Mutating a minibinder against a Nocardioides monosaccharide-transporting ATPase

The target, a monosaccharide-transporting ATPase from Nocardioides or possibly one domain of it: MTARDPPVAHRMTGLFARLIGRGRPDAETVAAQVAAAIARVPGVVDEQVGYNHLQYSAGALSGVVDLDAAVTFDDVLRAAHAALVEQLGDDADRVVVYLSGRTADGHAVEPDAFGLPQRPTGTDLRRRYA

The starting binder, 80 residues long: MSFGEEVRAIVRRLLREGGASERQRREAEEQWEEFKKNTEKAERELREHFSREEAEELFAEYQEEAKRGFLQQIYLIYLQ

Here is the predicted structure of the unmutated complex.
């Protein structure tokens, strides 16, 4: 047993991961890594990001990103995709992305501004940004 | 009221009281349908792989995790 072995309840959560979404890191780790990647994009003012590992075949990434300019959201989507790939490997293709941007003047920026579906999958992001 | 119906009632209240747009409501409904589908699948998988008592315990843990993730996602959609 390593220092990372969890209590009994955490082992039971590991069984869920094995049955439902085998190989995925925990939801908090994925969300934190995506949030960090977004925060490093020049022009990002703030972000709130969540990852629901139990939705769809590889999870749903959701969030709102405050931006200095609408064009910054293209860089946000690129960074979010890269972080998903780093965390999830091939499973990143099957994540469904519910991200939106907000500019200071209150305008929403959606992925369809950049030729993507409004709720792109990781596959859609890979095709644009890989 | 079943667990699934309870979660859906919470979502409807949040969206109604928050002034959600038609898009936000449509997306919340889509997430609810996905949540329901995944919950049914998880219950089946657990019953197939574990004893009745073990499956009930694991399913209760699944439901708590699923509720937390689902409600967080609905909240984030609402912020958009």
């Amino acid at each position: 047993m390593t220092a990372r072995d969890p209590p009994v309840a955490h082992r039971m959560t590991g069984l869920f991961a094995r049955l439902i979404g085998r190989g995925r890191p925990d939801a908090e780790t994925v969300a934190a890594q995506v949030a960090a990647a977004i925060a490093r994009v020049p022009g990002v003012v703030d972000e709130q990001v969540g990852y629901n590992h139990l939705q769809y075949s590889a999870g749903a990434l959701s969030g709102v990103v405050d931006l200095d300019a609408a064009v910054t959201f293209d860089d946000v989507l690129r960074a979010a995709h890269a972080a998903l790939v780093e965390q999830l490997g091939d499973d990143a293709d099957r994540v469904v992305v519910y991200l939106s941007g907000r500019t200071a003047d209150g305008h929403a920026v959606e992925p369809d501004a950049f030729g993507l579906p409004q709720r792109p999958t990781g596959t859609d992001l890979r095709r644009r940004y890989a | 009221m079943s667990f699934g119906e309870e979660v859906r009632a919470i979502v409807r209240r949040l969206l109604r009281e928050g002034g959600a747009s038609e898009r936000q409501r449509r997306e919340a409904e889509e997430q609810w349908e996905e949540f329901k589908k995944n919950t049914e699948k998880a219950e089946r998988e657990l019953r197939e792989h574990f004893s009745r008592e073990e499956a009930e315990e694991l399913f209760a843990e699944y439901q708590e995790e699923a509720k937390r993730g689902f409600l967080q996602q609905i909240y984030l959609i609402y912020l958009q």

The binder met the site with its second and third helices. Binder L46, F50 and L58 covered a hydrophobic patch of target M12, L15, F16 and L19. Binder Q31, E34 and N38 lay along the target's L54–Y56 loop, while binder L76, I77 and Q80 rested on strands bearing target Q48, S62 and Y98. Salt bridges joined binder R23 to target E110 and binder E27 to target R119.

All structures and outcomes here were computed, and none was measured. Each trial mutated the best binder so far, called the incumbent.

Trial 1 changed G to Y at position 69 and Y to T at position 75. With these mutations, binding was predicted to be far poorer. Both original residues, in helix 3, had only grazed the target, at N52 and Q48 respectively. The variant could not be placed reliably, so crowding by the new tyrosine remained a guess.

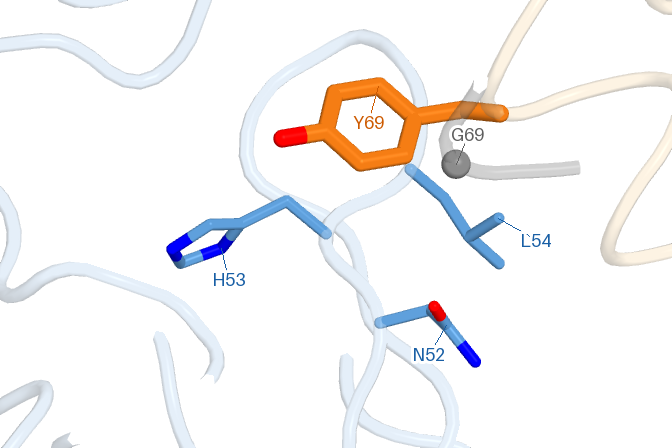
G to Y at binder position 69 near target N52, H53 and L54, with the old side chain gray, the new one orange and target residues blue. In every panel, a dashed line is a polar contact in that particular model; the discussion ignores those that don't recur across predictions.

Trial 2 changed L to F at position 58 and Y to L at position 75. The predicted effect on binding was essentially nil, and the incumbent stayed. Position 58 gave up its packing on target M12, and neither new residue held a steady contact. This suggested that neither original side chain was essential.

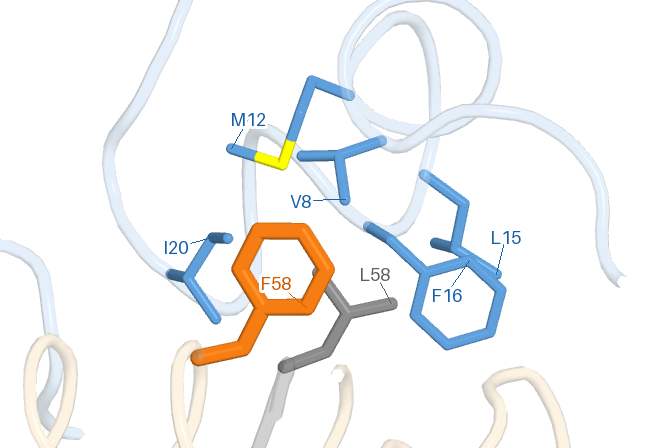
L to F at binder position 58, with target M12, L15 and F16.

Trial 3 changed Q to Y at position 73 and L to M at position 79. Versus the incumbent, the variant was predicted to bind worse. Position 73 exchanged light contacts around target N52 and S62 for packing on target Y98, while position 79 lost its faint contact with the strands. The binder shifted, and its Q31 lost a backbone hydrogen bond to target Q55, so the aromatic contact may have come at the loop's expense.

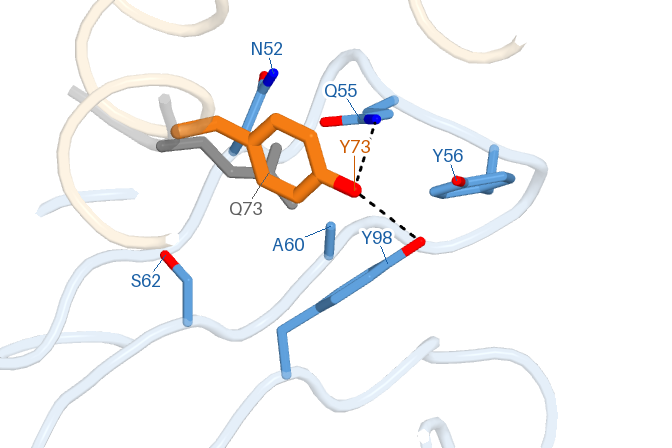
Q to Y at binder position 73, with target N52, Q55, S62 and Y98.

Trial 4 changed L to H at position 46, L to I at position 58 and F to I at position 70. With these in place, binding was expected to be poorer. Binder L46 had packed against target F16 and L19, whereas histidine, in a shifted pose, only brushed target Y56. Binder I58 reached target F16, and position 70 stayed peripheral. A polar ring plausibly suited the hydrophobic patch less than leucine did.

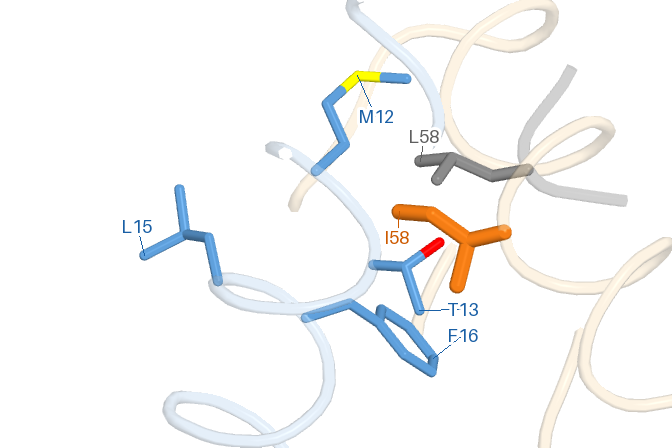
L to I at binder position 58, with target M12, L15 and F16.

Trial 5 changed E to K at position 34 and Q to G at position 73. Their effect was to reduce predicted binding greatly, leaving no trustworthy pose to inspect. Lysine reversed the charge of a residue lying against target Q55 and Y56, and glycine could have loosened helix 3. Either might have been responsible.

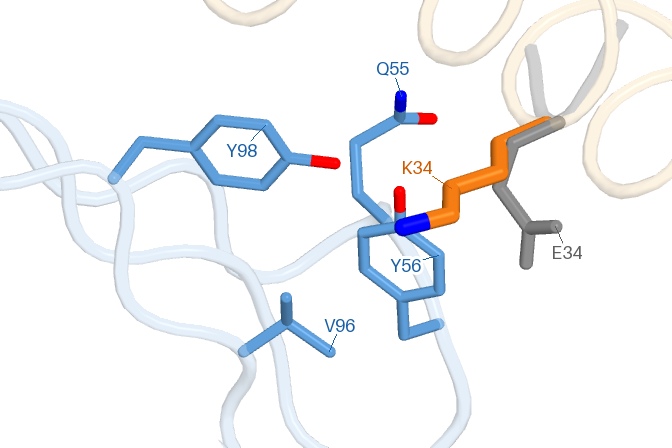
E to K at binder position 34, laid onto the earlier design's pose, with target Q55, Y56 and Y98.

Trial 6 changed E to D at position 34 and L to G at position 58. Against the incumbent, this design was predicted to bind better, and both mutations were carried forward. The shorter aspartate still packed on target Q55 and Y56 and added a hydrogen bond to the latter's backbone. Glycine gave up the packing on target M12, while new salt bridges linked binder E30 to target R119 and binder E61 to target R11. Neither mutation could be credited alone.

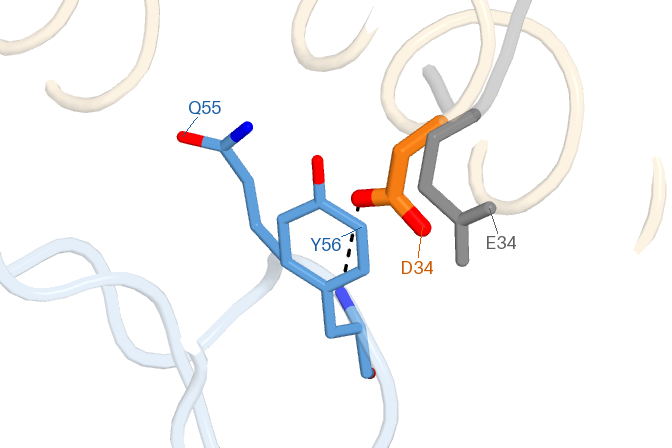
E to D at binder position 34, with target Q55 and Y56.

Trial 7 changed V to I at position 11 and T to V at position 39. Once these were made, predicted binding was far poorer. Neither position held a steady target contact before or after, yet binder D34 lost its packing on target Q55, and the salt bridge to target R11 disappeared. Direct contacts did not explain this; altered packing between the binder's helices was one possibility.

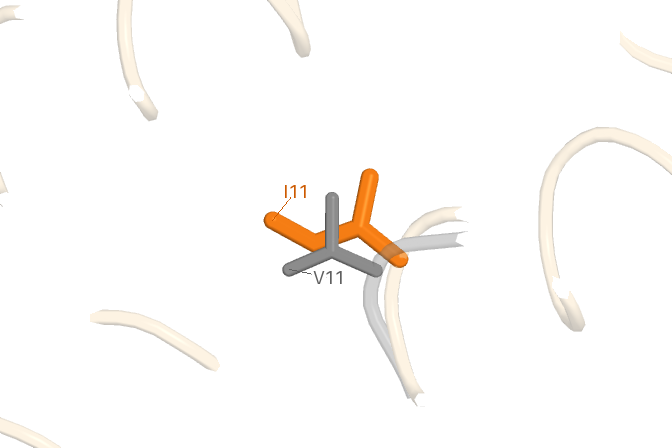
V to I at binder position 11, with no target residue close enough to draw.

Trial 8 changed Q to F at position 31, D to A at position 34 and E to I at position 61. Together they sharply reduced predicted binding. The new residues packed on target Y98, Y56 and I20 respectively. However, hydrogen bonds to target Q55, S62 and the Y56 backbone were gone, as were salt bridges to target R11 and R22. Nonpolar contact apparently did not make up for them.

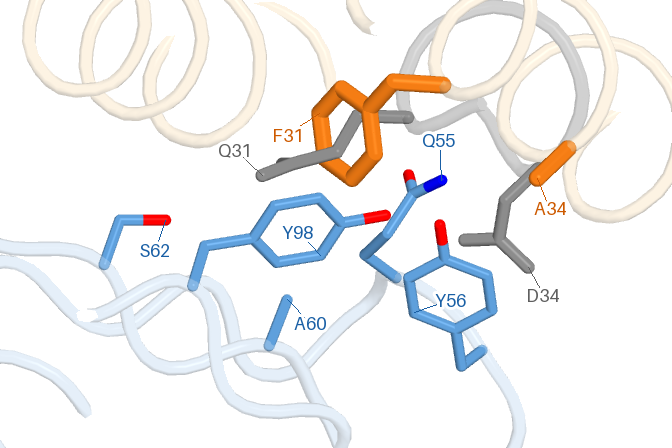
Q to F at binder position 31 and D to A at position 34, with target Q55, Y56 and Y98.

Trial 9 changed H to V at position 49 and G to V at position 58. Compared with the incumbent, the variant was expected to bind worse. Binder V58 packed on target F16, which glycine had only skimmed, but position 49 lost its hold on target L15. The bridge from binder E30 to target R119 also went, and these losses may have outweighed the added packing.

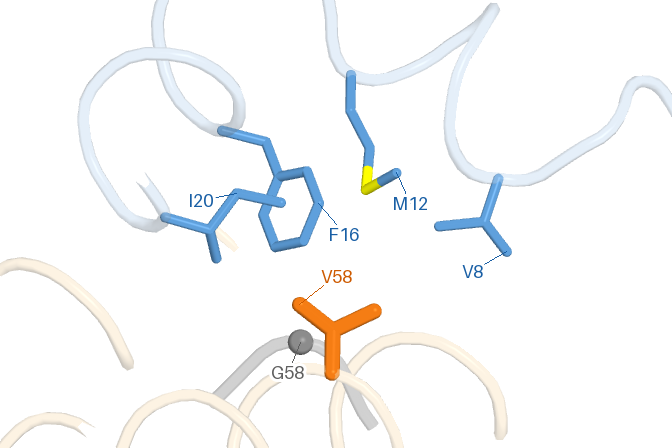
G to V at binder position 58, with target M12, F16 and I20.

Trial 10 changed I to E at position 10 and I to T at position 77. With this pair, binding was predicted to be far better, and the variant became the incumbent. Binder I77 had made only glancing contact with target Y98. Threonine, also branched but carrying a hydroxyl, packed on that ring and hydrogen bonded to target S62. It offered the more direct explanation, but the binder also shifted, and its E10 could have contributed without contacting the target.

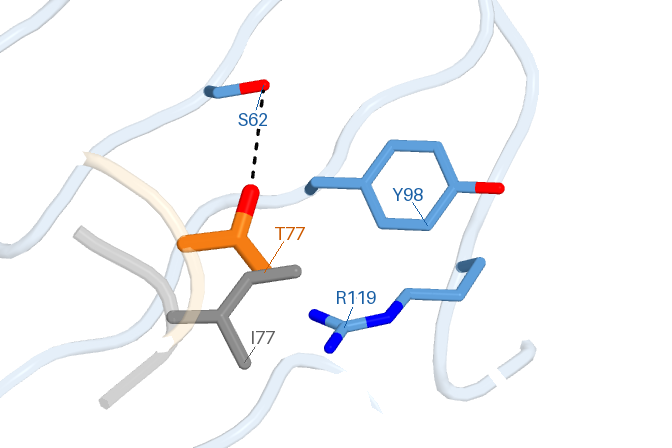
I to T at binder position 77, with target S62, Y98 and R119.

Trial 11 changed Q to M at position 31, Q to K at position 63 and Q to R at position 72. Their effect was to improve predicted binding, and all three were kept. Like glutamine, binder M31 packed on target Y98 and bonded through its backbone to target Q55. Positions 63 and 72 had no lasting target contact in either design. Elsewhere, binder R23 gained a hydrogen bond to target Q118 and contacts on the hydrophobic patch rearranged, but no clear cause emerged.

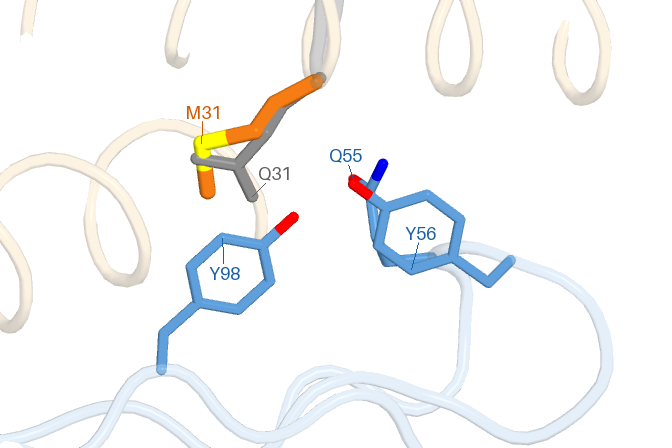
Q to M at binder position 31, with target Q55, Y56 and Y98.

Trial 12 changed M to F at position 31 and E to Y at position 54. Versus the incumbent, predicted binding was far worse. Position 54, previously marginal, gained packing and hydrogen bonds around target P6 and R11. Position 31, however, left target Y98 for target Q55 and Y56, and binder R23 and Q80 lost hydrogen bonds. Phenylalanine at position 31 had again accompanied a large decline, hinting that its rigid ring fitted poorly.

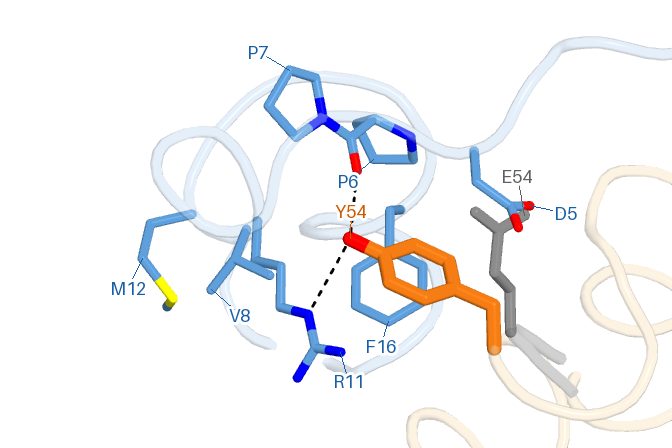
E to Y at binder position 54, with target D5, P6, R11 and F16.

Trial 13 changed L to V at position 46, A to K at position 55 and E to Q at position 61. With these mutations, binding was expected to be much poorer. The shorter valine failed to reproduce leucine's packing on target F16 and L19, while the other two positions had little or no contact before or after. Read alongside trial 4, this suggested that position 46 needed reach as well as hydrophobicity.

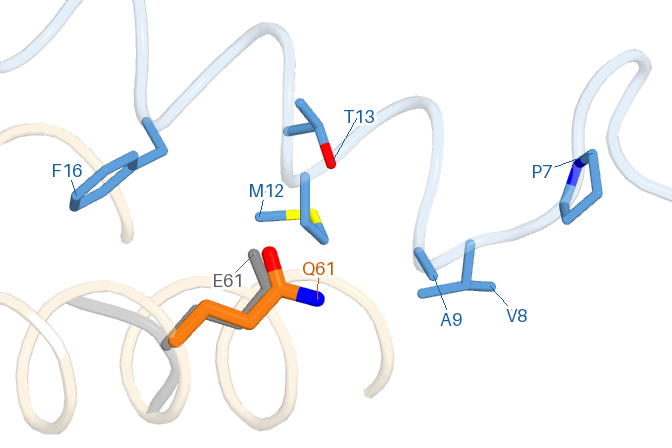
E to Q at binder position 61, with target P7, A9, M12 and F16.

Trial 14 changed M to Q at position 31 and D to E at position 34. Restoring these starting residues did essentially nothing to predicted binding, and the incumbent stayed. Position 31 kept its contacts, and binder E34 packed on target Q55 and Y56 without aspartate's hydrogen bonds. The earlier gains therefore may not have depended on binder M31 or D34.

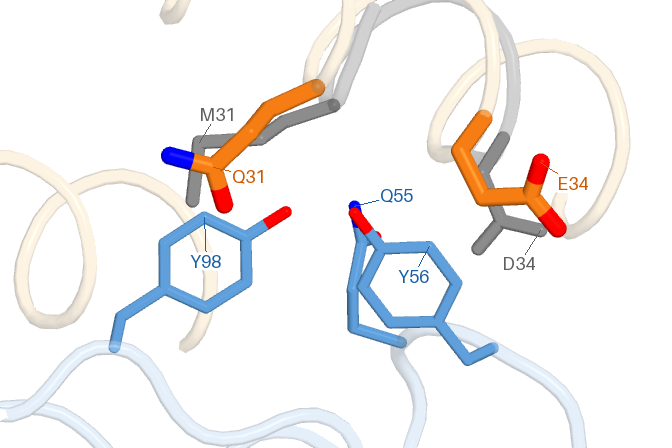
M to Q at binder position 31 and D to E at position 34, with target Q55, Y56 and Y98.

Trial 15 changed A to L at position 66 and L to A at position 76. Relative to the incumbent, the variant was predicted to bind far worse. Binder L76 had spanned target Q48, G50 and S62, and alanine reached only the serine. A glycine in a strand leaves room for a large side chain, so emptying that space was a plausible cause. Binder L66 gained packing on target L54, though its bulk could also have disturbed the fit.

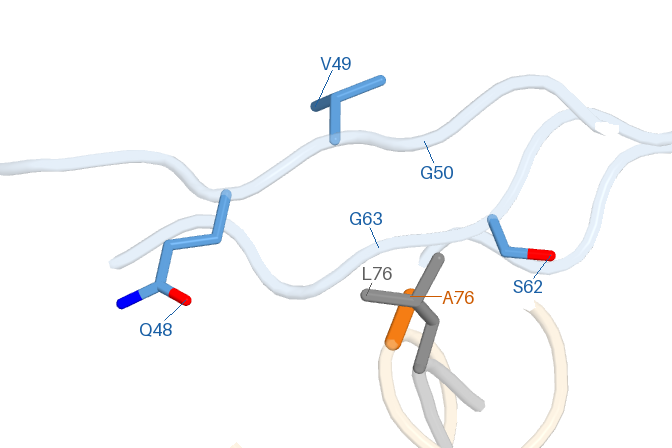
L to A at binder position 76, with target Q48, G50 and S62.

Trial 16 changed E to Y at position 27 and Q to H at position 73. With both made, computed binding was far poorer. Tyrosine hydrogen bonded to target Q118 and still lay against target R119, but lacked the charge for a salt bridge. Histidine traded a hydrogen bond with target N52 for one with target S62. The original polar pairings seemed to be worth more than their replacements.

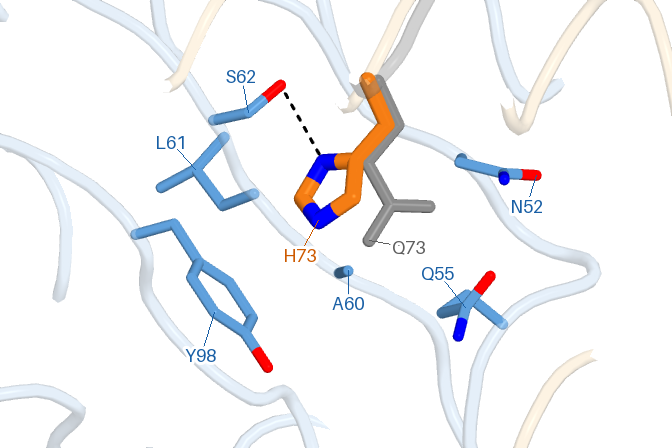
Q to H at binder position 73, with target N52, Q55, S62 and Y98.

Trial 17 changed E to D at position 45 and E to D at position 65. These left predicted binding about the same and were not kept. The glutamates had packed on target L19 and L54 respectively, whereas the shorter aspartates scarcely reached the target. Such contacts between acidic side chains and leucines probably contributed little.

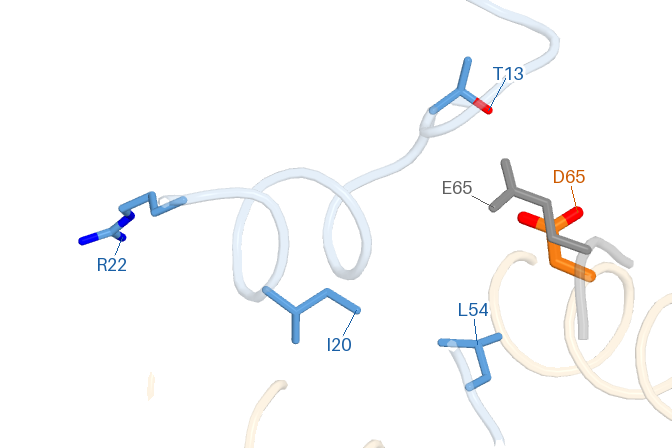
E to D at binder position 65, with target T13, I20, R22 and L54.

Trial 18 changed E to D at position 27, H to N at position 49 and F to Y at position 50. Against the incumbent, this design was predicted to bind worse. Binder N49 maintained packing on target L15, and binder Y50 added hydrogen bonds to the backbone of target T13 and F16. Binder D27 kept its charge but lost the salt bridge to target R119, suggesting that length mattered there too.

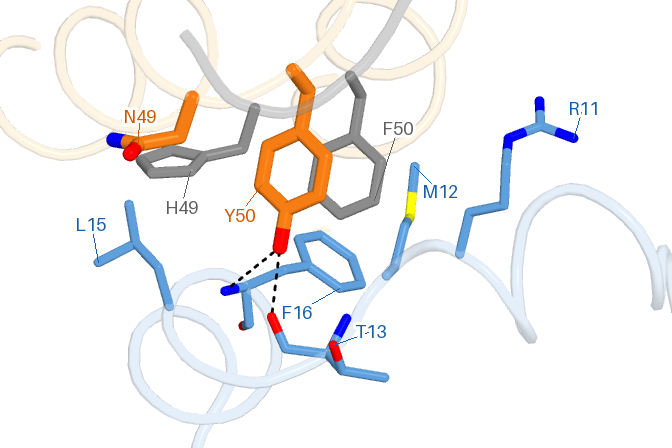
F to Y at binder position 50 and H to N at position 49, with target M12, T13, L15 and F16.

The best design overall came from trial 11 and was predicted to bind far better than the start, with a confidently modelled interface. It carried the new residues E10, M31, D34, G58, K63, R72 and T77.

Its sequence: MSFGEEVRAEVRRLLREGGASERQRREAEEMWEDFKKNTEKAERELREHFSREEAEEGFAEYKEEAKRGFLRQIYLTYLQ

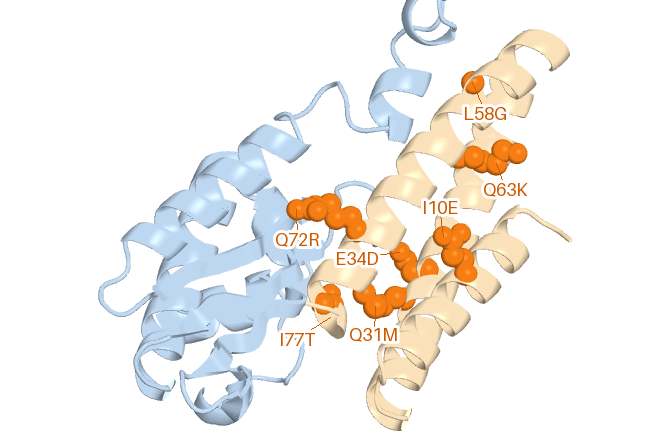
The final complex, with the target pale blue, the binder pale orange and side chains that differ from the start as orange spheres.

Because mutations always came in groups, each position's preference remained an inference. On the target's strands, the predictions favored leucine at binder position 76 over target G50, threonine at 77 beside target S62 and Y98, and glutamine at 73 bonded to target N52. They also favored leucine at binder position 46 against target F16 and L19, and glutamate at 27, long enough to pair with target R119. Along the target's Q55–Y56 loop, they accepted flexible methionine or glutamine at binder position 31 and either acidic residue at 34. Binder R23, N38 and Q80 supplied further polar contacts but were never varied.

The predictions argued against shrinking binder positions 46 or 76, placing aromatic rings at 27, 31, 69 or 73, and removing the acid at 34. Even mild mutations without target contact, at positions 11 and 39, could be costly, and new contacts did not reliably compensate for disturbing established ones.